Minibinder designs against an Acidobacteriaceae cytochrome c domain-containing protein

The target was a cytochrome c domain-containing protein from Acidobacteriaceae, possibly a single domain of it.

Target sequence: MDEVKHRNRKTIVLHPMYALLAASILLPGCRSSPPLTPRQALGQHLYNVRCEHCHGENDLALKPAPPDIRGVLVRAKLPDGEPATDLEVRRIVLSGKGKMPSFAGRFTEPQMQALLAYLHSDTD

Starting binder sequence: MIREIRRRIYRKFGDMNAMLDIFDLLDQTDDEELKLRFLRRMENAPDEEALWRVIREFRREIAQ

Structure prediction before any mutation:
């Protein structure tokens, strides 16, 4: 009876070793975001190939620079003020808007769903 | 280097649909020499008809 309680207390009192382990666990700054699902990862790839050239790096020097839209479906509104919904994003991508060309015929349905899934991810 | 060539192609022809195809094609290969060779041919194309011919050749080359 005393042996079990005493040894358990001494093990618990050795907090310096557990504090080091807890400090390692308590470094949340090493985890910026959860890993992407396979669908989200495909969407990220499609975003990088088809969207980021304009909506990120602005490779073509468009004026004004297109806004960064990563994670846009986490928000309430798109940059233009319309609701941030799958339907509205799909409509803009497939129809184009202003200087943004129509991407009609450039996405299969699974690819569109992957892109939308990525835009729902909280990534920066 | 590749970014500047793509920017010059767009400045010369103003064809956004061509640029979308070029972005897709550049993603489909890791052969940097091939990419540069075709990008320079696109940049030097005398007109838009020739630009699209080079884009189609690039697509065929990648497709093997």
């Amino acid at each position: 009876m005393d042996e079990v309680k005493h040894r358990n207390r001494k093990t618990i009192v050795l907090h310096p070793m557990y504090a080091l382990l807890a400090a390692s666990i308590l470094l949340p700054g090493c985890r910026s975001s959860p890993p992407l699902t396979p669908r989200q990862a495909l969407g990220q790839h499609l975003y990088n190939v088809r969207c980021e050239h304009c909506h990120g790096e602005n490779d073509l020097a468009l004026k004004p620079a297109p806004p960064d839209i990563r994670g846009v479906l986490v928000r309430a509104k798109l940059p233009d003020g319309e609701p941030a919904t799958d339907l509205e994003v799909r409509r803009i991508v497939l129809s184009g808007k202003g200087k943004m060309p129509s991407f009609a015929g450039r996405f299969t349905e699974p690819q569109m769903q992957a892109l939308l899934a990525y835009l729902h991810s909280d990534t920066d | 280097m590749i970014r500047e060539i793509r920017r010059r192609i767009y400045r010369k022809f103003g064809d956004m649909n061509a640029m979308l195809d070029i972005f897709d094609l550049l993603d489909q290969t890791d052969d940097e020499e091939l990419k540069l060779r075709f990008l320079r041919r696109m940049e030097n194309a005398p007109d838009e008809e020739a630009l699209w011919r080079v884009i189609r050749e690039f697509r065929r080359e990648i497709a093997q």

All structures and binding effects described here were computed, and none were measured.

The first design was Met1Pro/Arg6Trp. The binder's Met1 had no lasting contact with the target, while Arg6, in helix 1, formed a salt bridge with target Asp59. Computed binding went up, and this became the running best. Pro1 also stayed clear of the target, but Trp6 rested against target His53 and Asp59, and binder Arg7 gained a hydrogen bond to the backbone of target Asn58. The broad indole ring may have covered this patch better than arginine, although the effects of the two replacements were not separated.

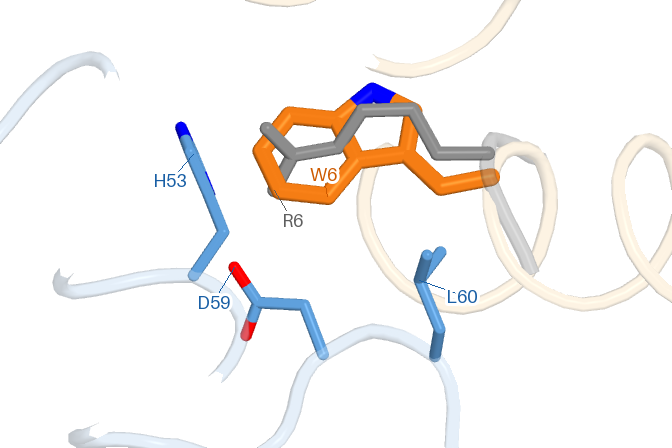
Arg6Trp near target His53, Asp59 and Leu60, with the old side chain in gray, the new one in orange and target residues in blue. The close-ups each come from a single predicted structure, whose polar contacts are dashed; the text follows the consensus of the predictions, so the two can differ.

Trp6Phe/Phe23Leu changed both Trp6, which lay on target His53 and Asp59, and Phe23 in helix 2, which lay on target His53 and Leu60. The modelled interaction got weaker, and the pair was dropped. Phe6 touched His53 and Leu60, while Leu23 touched target Arg50 and His53. Binder Arg7 and Met19 lost their packing on target Ala61 and Leu60, respectively. The smaller side chains probably filled the space less well, despite new salt bridges from binder Arg3 and Asp27.

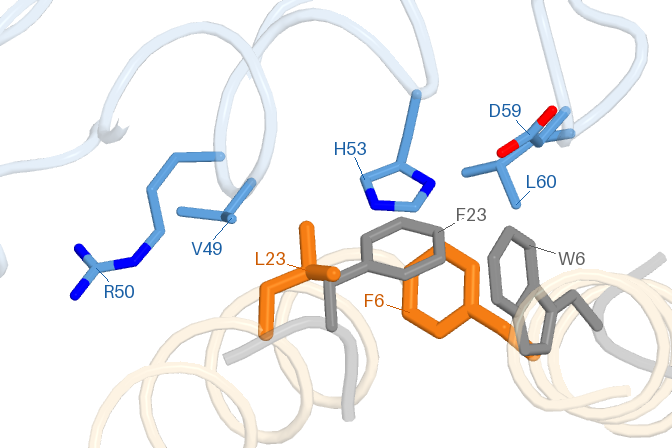
Trp6Phe/Phe23Leu with target Val49, Arg50, His53, Asp59 and Leu60.

Tyr10Gln replaced a helix 1 ring that sat against Leu60 and Leu62 in a target loop. It was expected to hurt a great deal and was discarded. Gln10 reached only Leu60, binder Met16 lost Leu62, and binder Arg7 lost target Asn58 and Ala61. A flexible polar amide was probably a poor cover for these leucines.

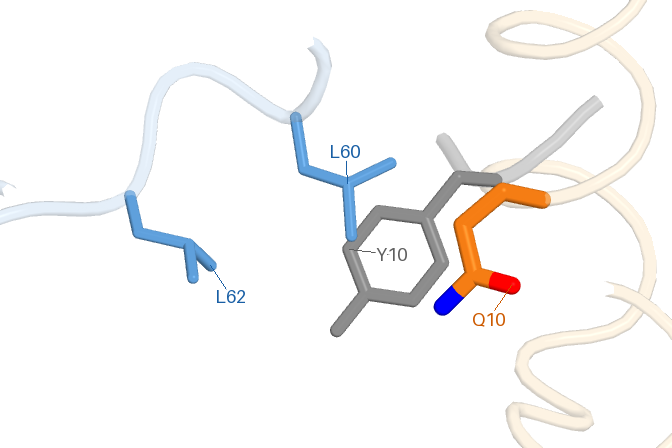
Tyr10Gln beside target Leu60 and Leu62.

Tyr10Met put a flexible, nonpolar side chain in place of the same ring on target Leu60 and Leu62. Computed binding went down, though less than with glutamine, and tyrosine stayed. Met10 also touched only Leu60, and the salt bridges of binder Arg3 and Arg7 rearranged. Hydrophobic character seemed to recover part of the loss, but reaching Leu62 apparently took the larger ring.

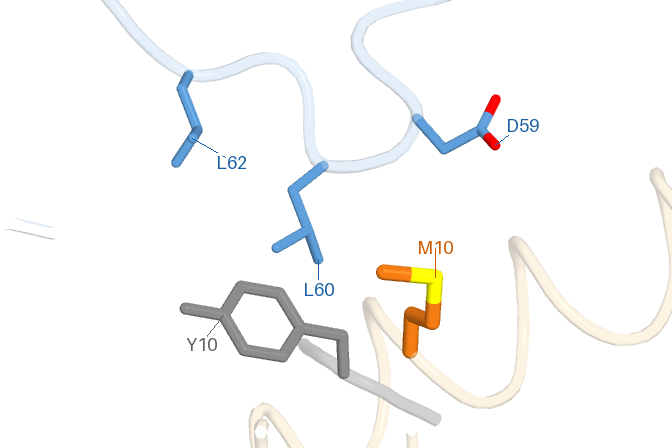
Tyr10Met with target Asp59, Leu60 and Leu62.

Arg3Lys altered a helix 1 residue that formed salt bridges with target Glu57 and Asp59 and also leaned on Asp59. The modelled interaction was essentially unchanged, so the running best stood. Lys3 kept its contacts with Asp59 but not Glu57, and binder Arg7 lost its bond to target Asn58. A positive charge near this acidic patch may have mattered more than the exact pairing.

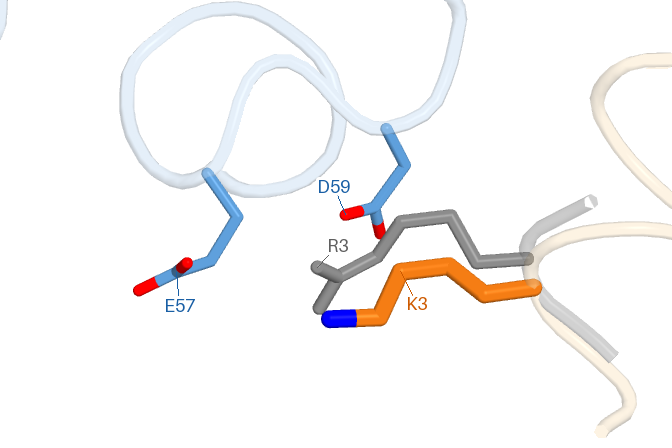
Arg3Lys facing target Glu57 and Asp59.

Tyr10Leu/Asp24Leu replaced the ring on target Leu60 and Leu62 together with a helix 2 aspartate that paired with target Arg50. The combination was computed to be highly unfavorable and was set aside. The binder could no longer be placed reliably on the target, so no new contacts could be read. Loss of the ring, the salt bridge or both could have been responsible.

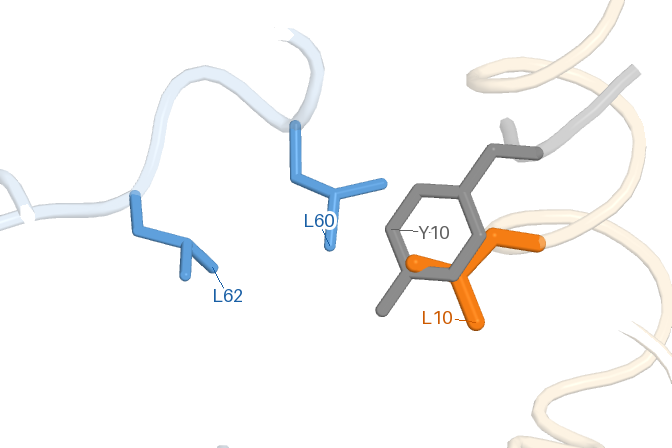
Tyr10Leu, from Tyr10Leu/Asp24Leu, with target Leu60 and Leu62.

In Arg3Lys/Asn17Gln, the old arginine paired with target Glu57 and Asp59, and the old asparagine, in helix 2, hydrogen-bonded through its backbone to target Arg106. Computed binding stayed about level, and neither replacement was kept. Lys3 held the arginine's contacts this time. Gln17 added hydrogen bonds to Arg106 and the backbone of target Ser102, while binder Arg7 lost target Asn58 and Ala61. The gains and losses may have cancelled.

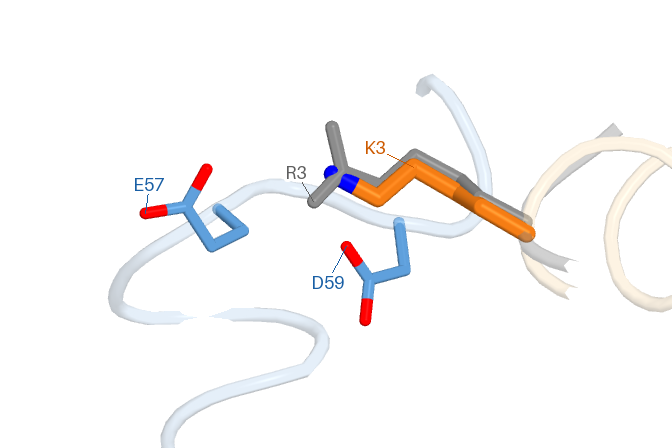
Arg3Lys, from Arg3Lys/Asn17Gln, with target Glu57 and Asp59.

Asp15Ser changed a residue in the binder loop just before helix 2 that had no persistent contact with the target. It was expected to help and joined Pro1 and Trp6 in the running best. Ser15 made no stable contact either, so the interface did not explain the gain. An effect on the loop's shape or the binder's charge was possible.

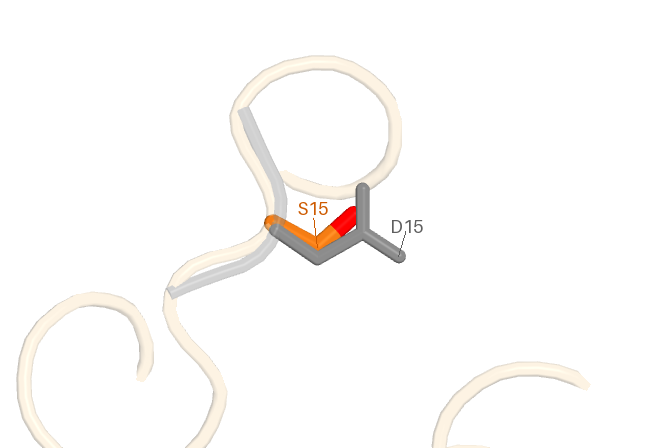
Asp15Ser, with no target residue near enough to be drawn.

Leu20Ala shortened a helix 2 side chain that nestled against target Phe103 and Arg106. The modelled interaction got much weaker, and leucine was retained. Ala20 only grazed Arg106. A methyl group was probably too small to reach the phenylalanine ring and bury the nonpolar stem of the arginine.

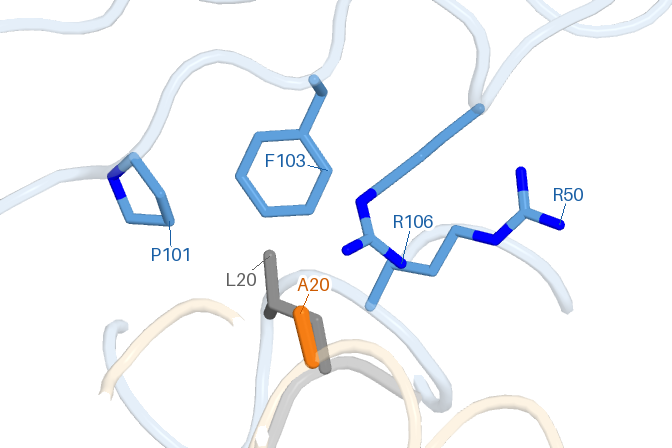
Leu20Ala with target Arg50, Pro101, Phe103 and Arg106.

Leu20Glu/Phe23Met combined replacements of the leucine on target Phe103 and Arg106 and the phenylalanine on target His53 and Leu60. Computed binding fell sharply, and the design went no further. No dependable bound arrangement emerged. A carboxylate beside Phe103 could have been costly even with Arg106 nearby, but its effect could not be distinguished from the loss of the Phe23 ring.

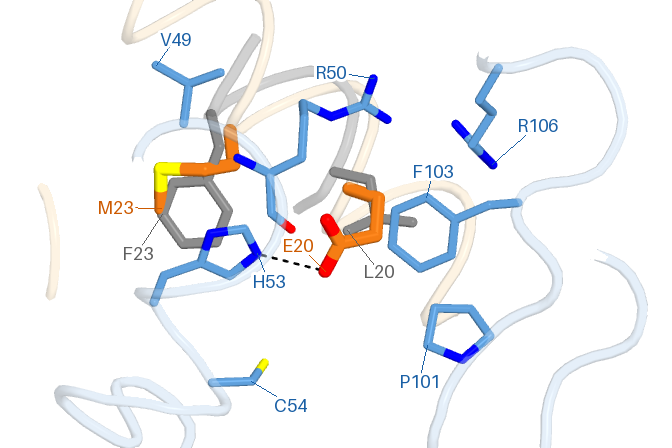
Leu20Glu/Phe23Met among target Val49, Arg50, His53, Cys54, Pro101, Phe103 and Arg106.

Asp24Leu, now on its own, replaced the binder's salt-bridge partner for target Arg50. It was computed to be strongly unfavorable and was not adopted. The binder's position on the target again became uncertain. Leucine cannot balance an arginine's charge, so the result suggested that this salt bridge helped anchor helix 2. It could also have accounted for the earlier outcome of Tyr10Leu/Asp24Leu.

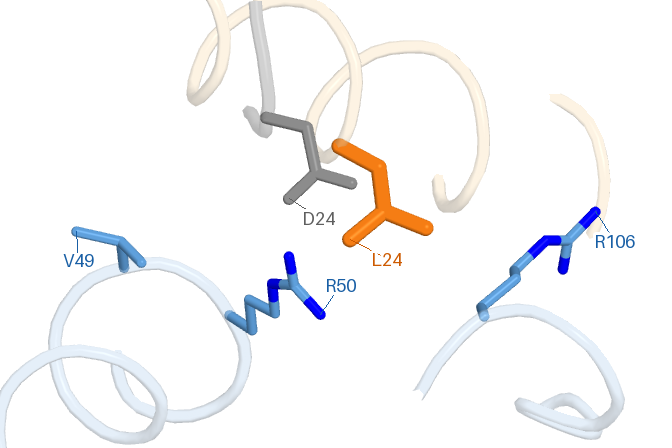
Asp24Leu near target Val49, Arg50 and Arg106.

Leu26Asp introduced a charge at a helix 2 position that did not regularly touch the target. The modelled interaction got stronger, and Asp26 was carried forward in the running best with Pro1, Trp6 and Ser15. The aspartate formed no lasting contact, leaving the cause unclear. It may have acted through the binder's own structure or longer-range electrostatics.

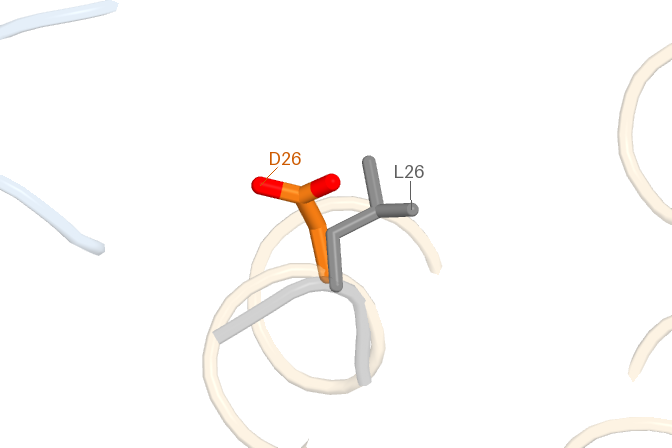
Leu26Asp, with no target residue within drawing range.

Asn17Arg/Phe23Leu replaced an asparagine that by now only brushed target Arg106, along with the ring on target His53 and Leu60. The pair was expected to hurt badly and was dropped. Arg17 likewise made little contact with Arg106, Leu23 touched only His53, and binder Asp27 lost its hydrogen bond to target His45. Losing Leu60 was a plausible cause, though repulsion between the arginines could have contributed.

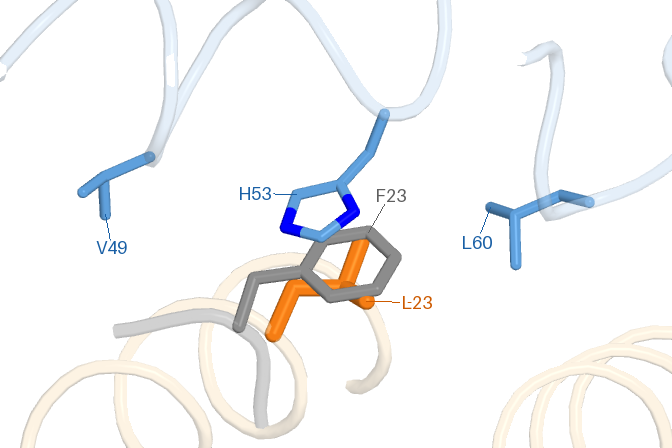
Phe23Leu, from Asn17Arg/Phe23Leu, with target Val49, His53 and Leu60.

Phe23Asn exchanged the ring on target His53 and Leu60 for a small amide. Computed binding went down steeply, so phenylalanine remained. Asn23 touched target Val49 and hydrogen-bonded to its backbone and to His53, but did not reach Leu60. Binder Trp6 picked up Leu60, while binder Arg7 lost both it and target Ala61. The new hydrogen bonds apparently could not make up for the aromatic packing.

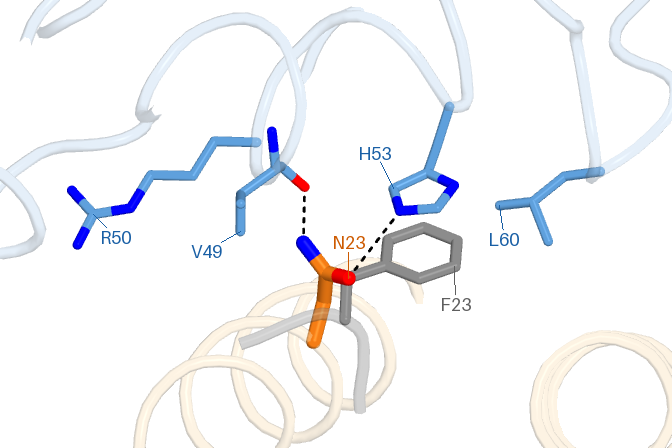
Phe23Asn with target Val49, Arg50, His53 and Leu60.

Arg3Val/Phe23Ile placed branched nonpolar residues where arginine had paired with target Glu57 and Asp59 and phenylalanine had met target His53 and Leu60. The design was computed to be unfavorable and was not kept. Val3 touched Asp59 without any salt bridge, Ile23 touched only His53, and binder Trp6 lost Asp59. Either replacement could have caused the decline. Its smaller size compared with Phe23Asn hinted that position 23 tolerated a nonpolar substitute better than a polar one.

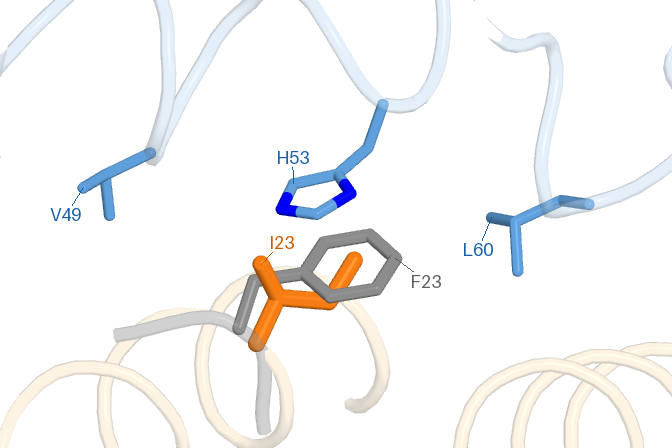
Phe23Ile, from Arg3Val/Phe23Ile, with target Val49, His53 and Leu60.

Asn17Glu put an acid at the helix 2 position that lightly touched target Arg106. It was computed to be roughly neutral, and the running best was unchanged. Glu17 did form a salt bridge with Arg106. That arginine already paired with binder Asp21, so another acidic partner may have had little to add.

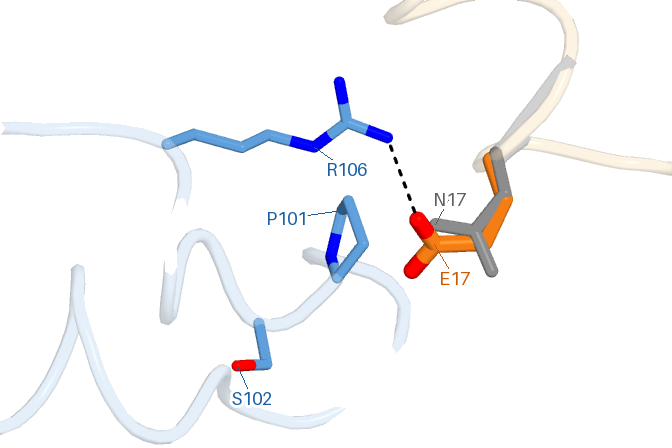
Asn17Glu near target Pro101, Ser102 and Arg106.

Trp6Gln took away the indole that covered target His53 and Asp59. The modelled interaction weakened greatly, and tryptophan stayed. Gln6 left both residues and made only faint contact with target Leu60. This supported the idea that a large ring suited the site, and that Arg6Trp had contributed to the first design's gain.

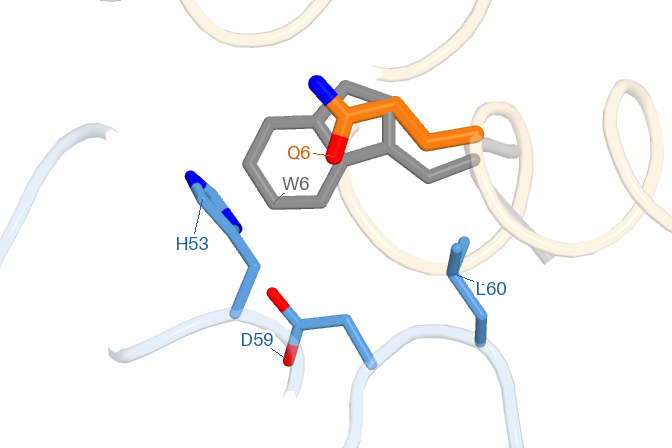
Trp6Gln with target His53, Asp59 and Leu60.

Arg7Val/Leu20Ala trimmed a side chain in each helix. Arg7 had hydrogen-bonded to the backbone of target Asn58 and Asp59 and lain along Asp59, Leu60 and Ala61, while Leu20 had contacted target Pro101, Phe103 and Arg106. Computed binding dropped heavily, and the pair was discarded. Val7 kept only Leu60 and Ala20 only Arg106, while binder Arg3 traded target Glu57 for the Asn58 backbone. Valine cannot make side-chain hydrogen bonds, but Leu20Ala alone had already caused a large predicted loss, so the cost of Arg7Val remained unknown.

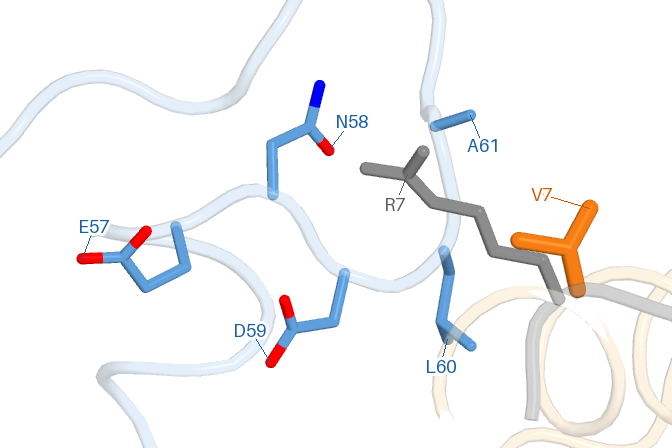
Arg7Val, from Arg7Val/Leu20Ala, beside target Glu57, Asn58, Asp59, Leu60 and Ala61.

Phe23Arg brought a long, charged side chain to the ring's site on target His53 and Leu60. It was expected to hurt severely and was not carried forward. Arg23 lay against target Val49 and His53 and hydrogen-bonded to the backbone of target Asn48 and Val49, while binder Trp6 lost target Asp59. As with asparagine, polar bonds seemed a poor trade for contact with Leu60.

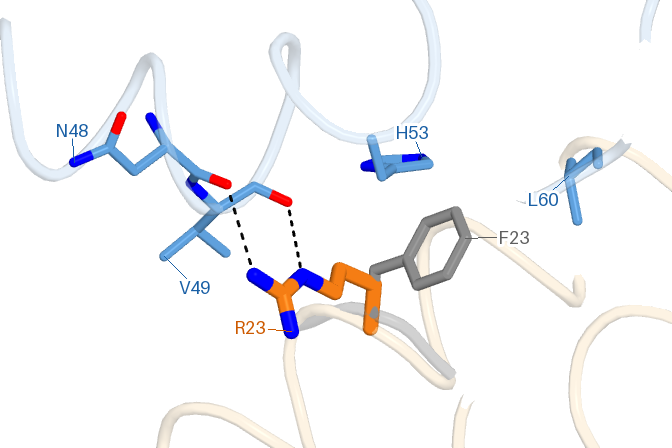
Phe23Arg with target Asn48, Val49, His53 and Leu60.

The best design overall was Met1Pro/Arg6Trp/Asp15Ser/Leu26Asp. Its computed binding was far stronger than that of the starting binder, and its interface was predicted with confidence.

Final binder sequence: PIREIWRRIYRKFGSMNAMLDIFDLDDQTDDEELKLRFLRRMENAPDEEALWRVIREFRREIAQ

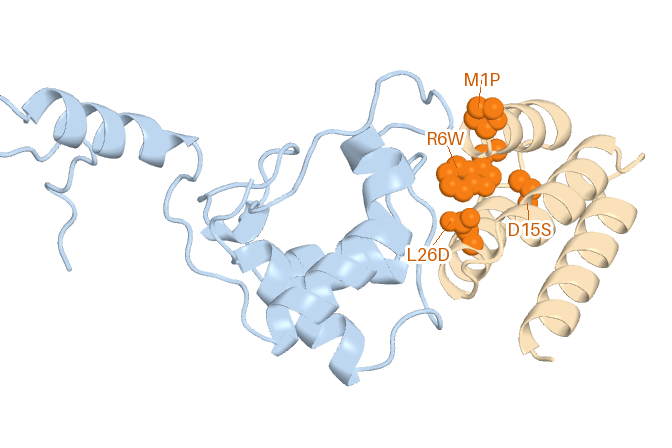
The whole final complex, with the target in pale blue, the binder in pale orange and the side chains that differ from the start as orange spheres.

The predictions favored large aromatic and nonpolar side chains at the center of the interface: binder Trp6 on target His53 and Asp59, Tyr10 on Leu60 and Leu62, Phe23 on His53 and Leu60, and Leu20 on Pro101, Phe103 and Arg106. Binder Met16 and Met19 also covered target Leu60 but were never varied.

Around this center, the predictions favored complementary charges. Binder position 24 called for an acid facing target Arg50, and position 3 accepted arginine or lysine near target Glu57 and Asp59. Binder Arg7 bonded to the target's loop backbone, Asp21 paired with target Arg106 and Asp27 bonded to target His45, though none was tested alone. Serine at binder position 15 and aspartate at 26 were favored without direct contact, while extra polar bonds from position 17 brought no evident benefit.

The replacements to avoid, by these predictions, were those that removed the acid at binder position 24, shrank Leu20, or put smaller or polar side chains in place of the rings at positions 6, 10 and 23, even when they made new hydrogen bonds.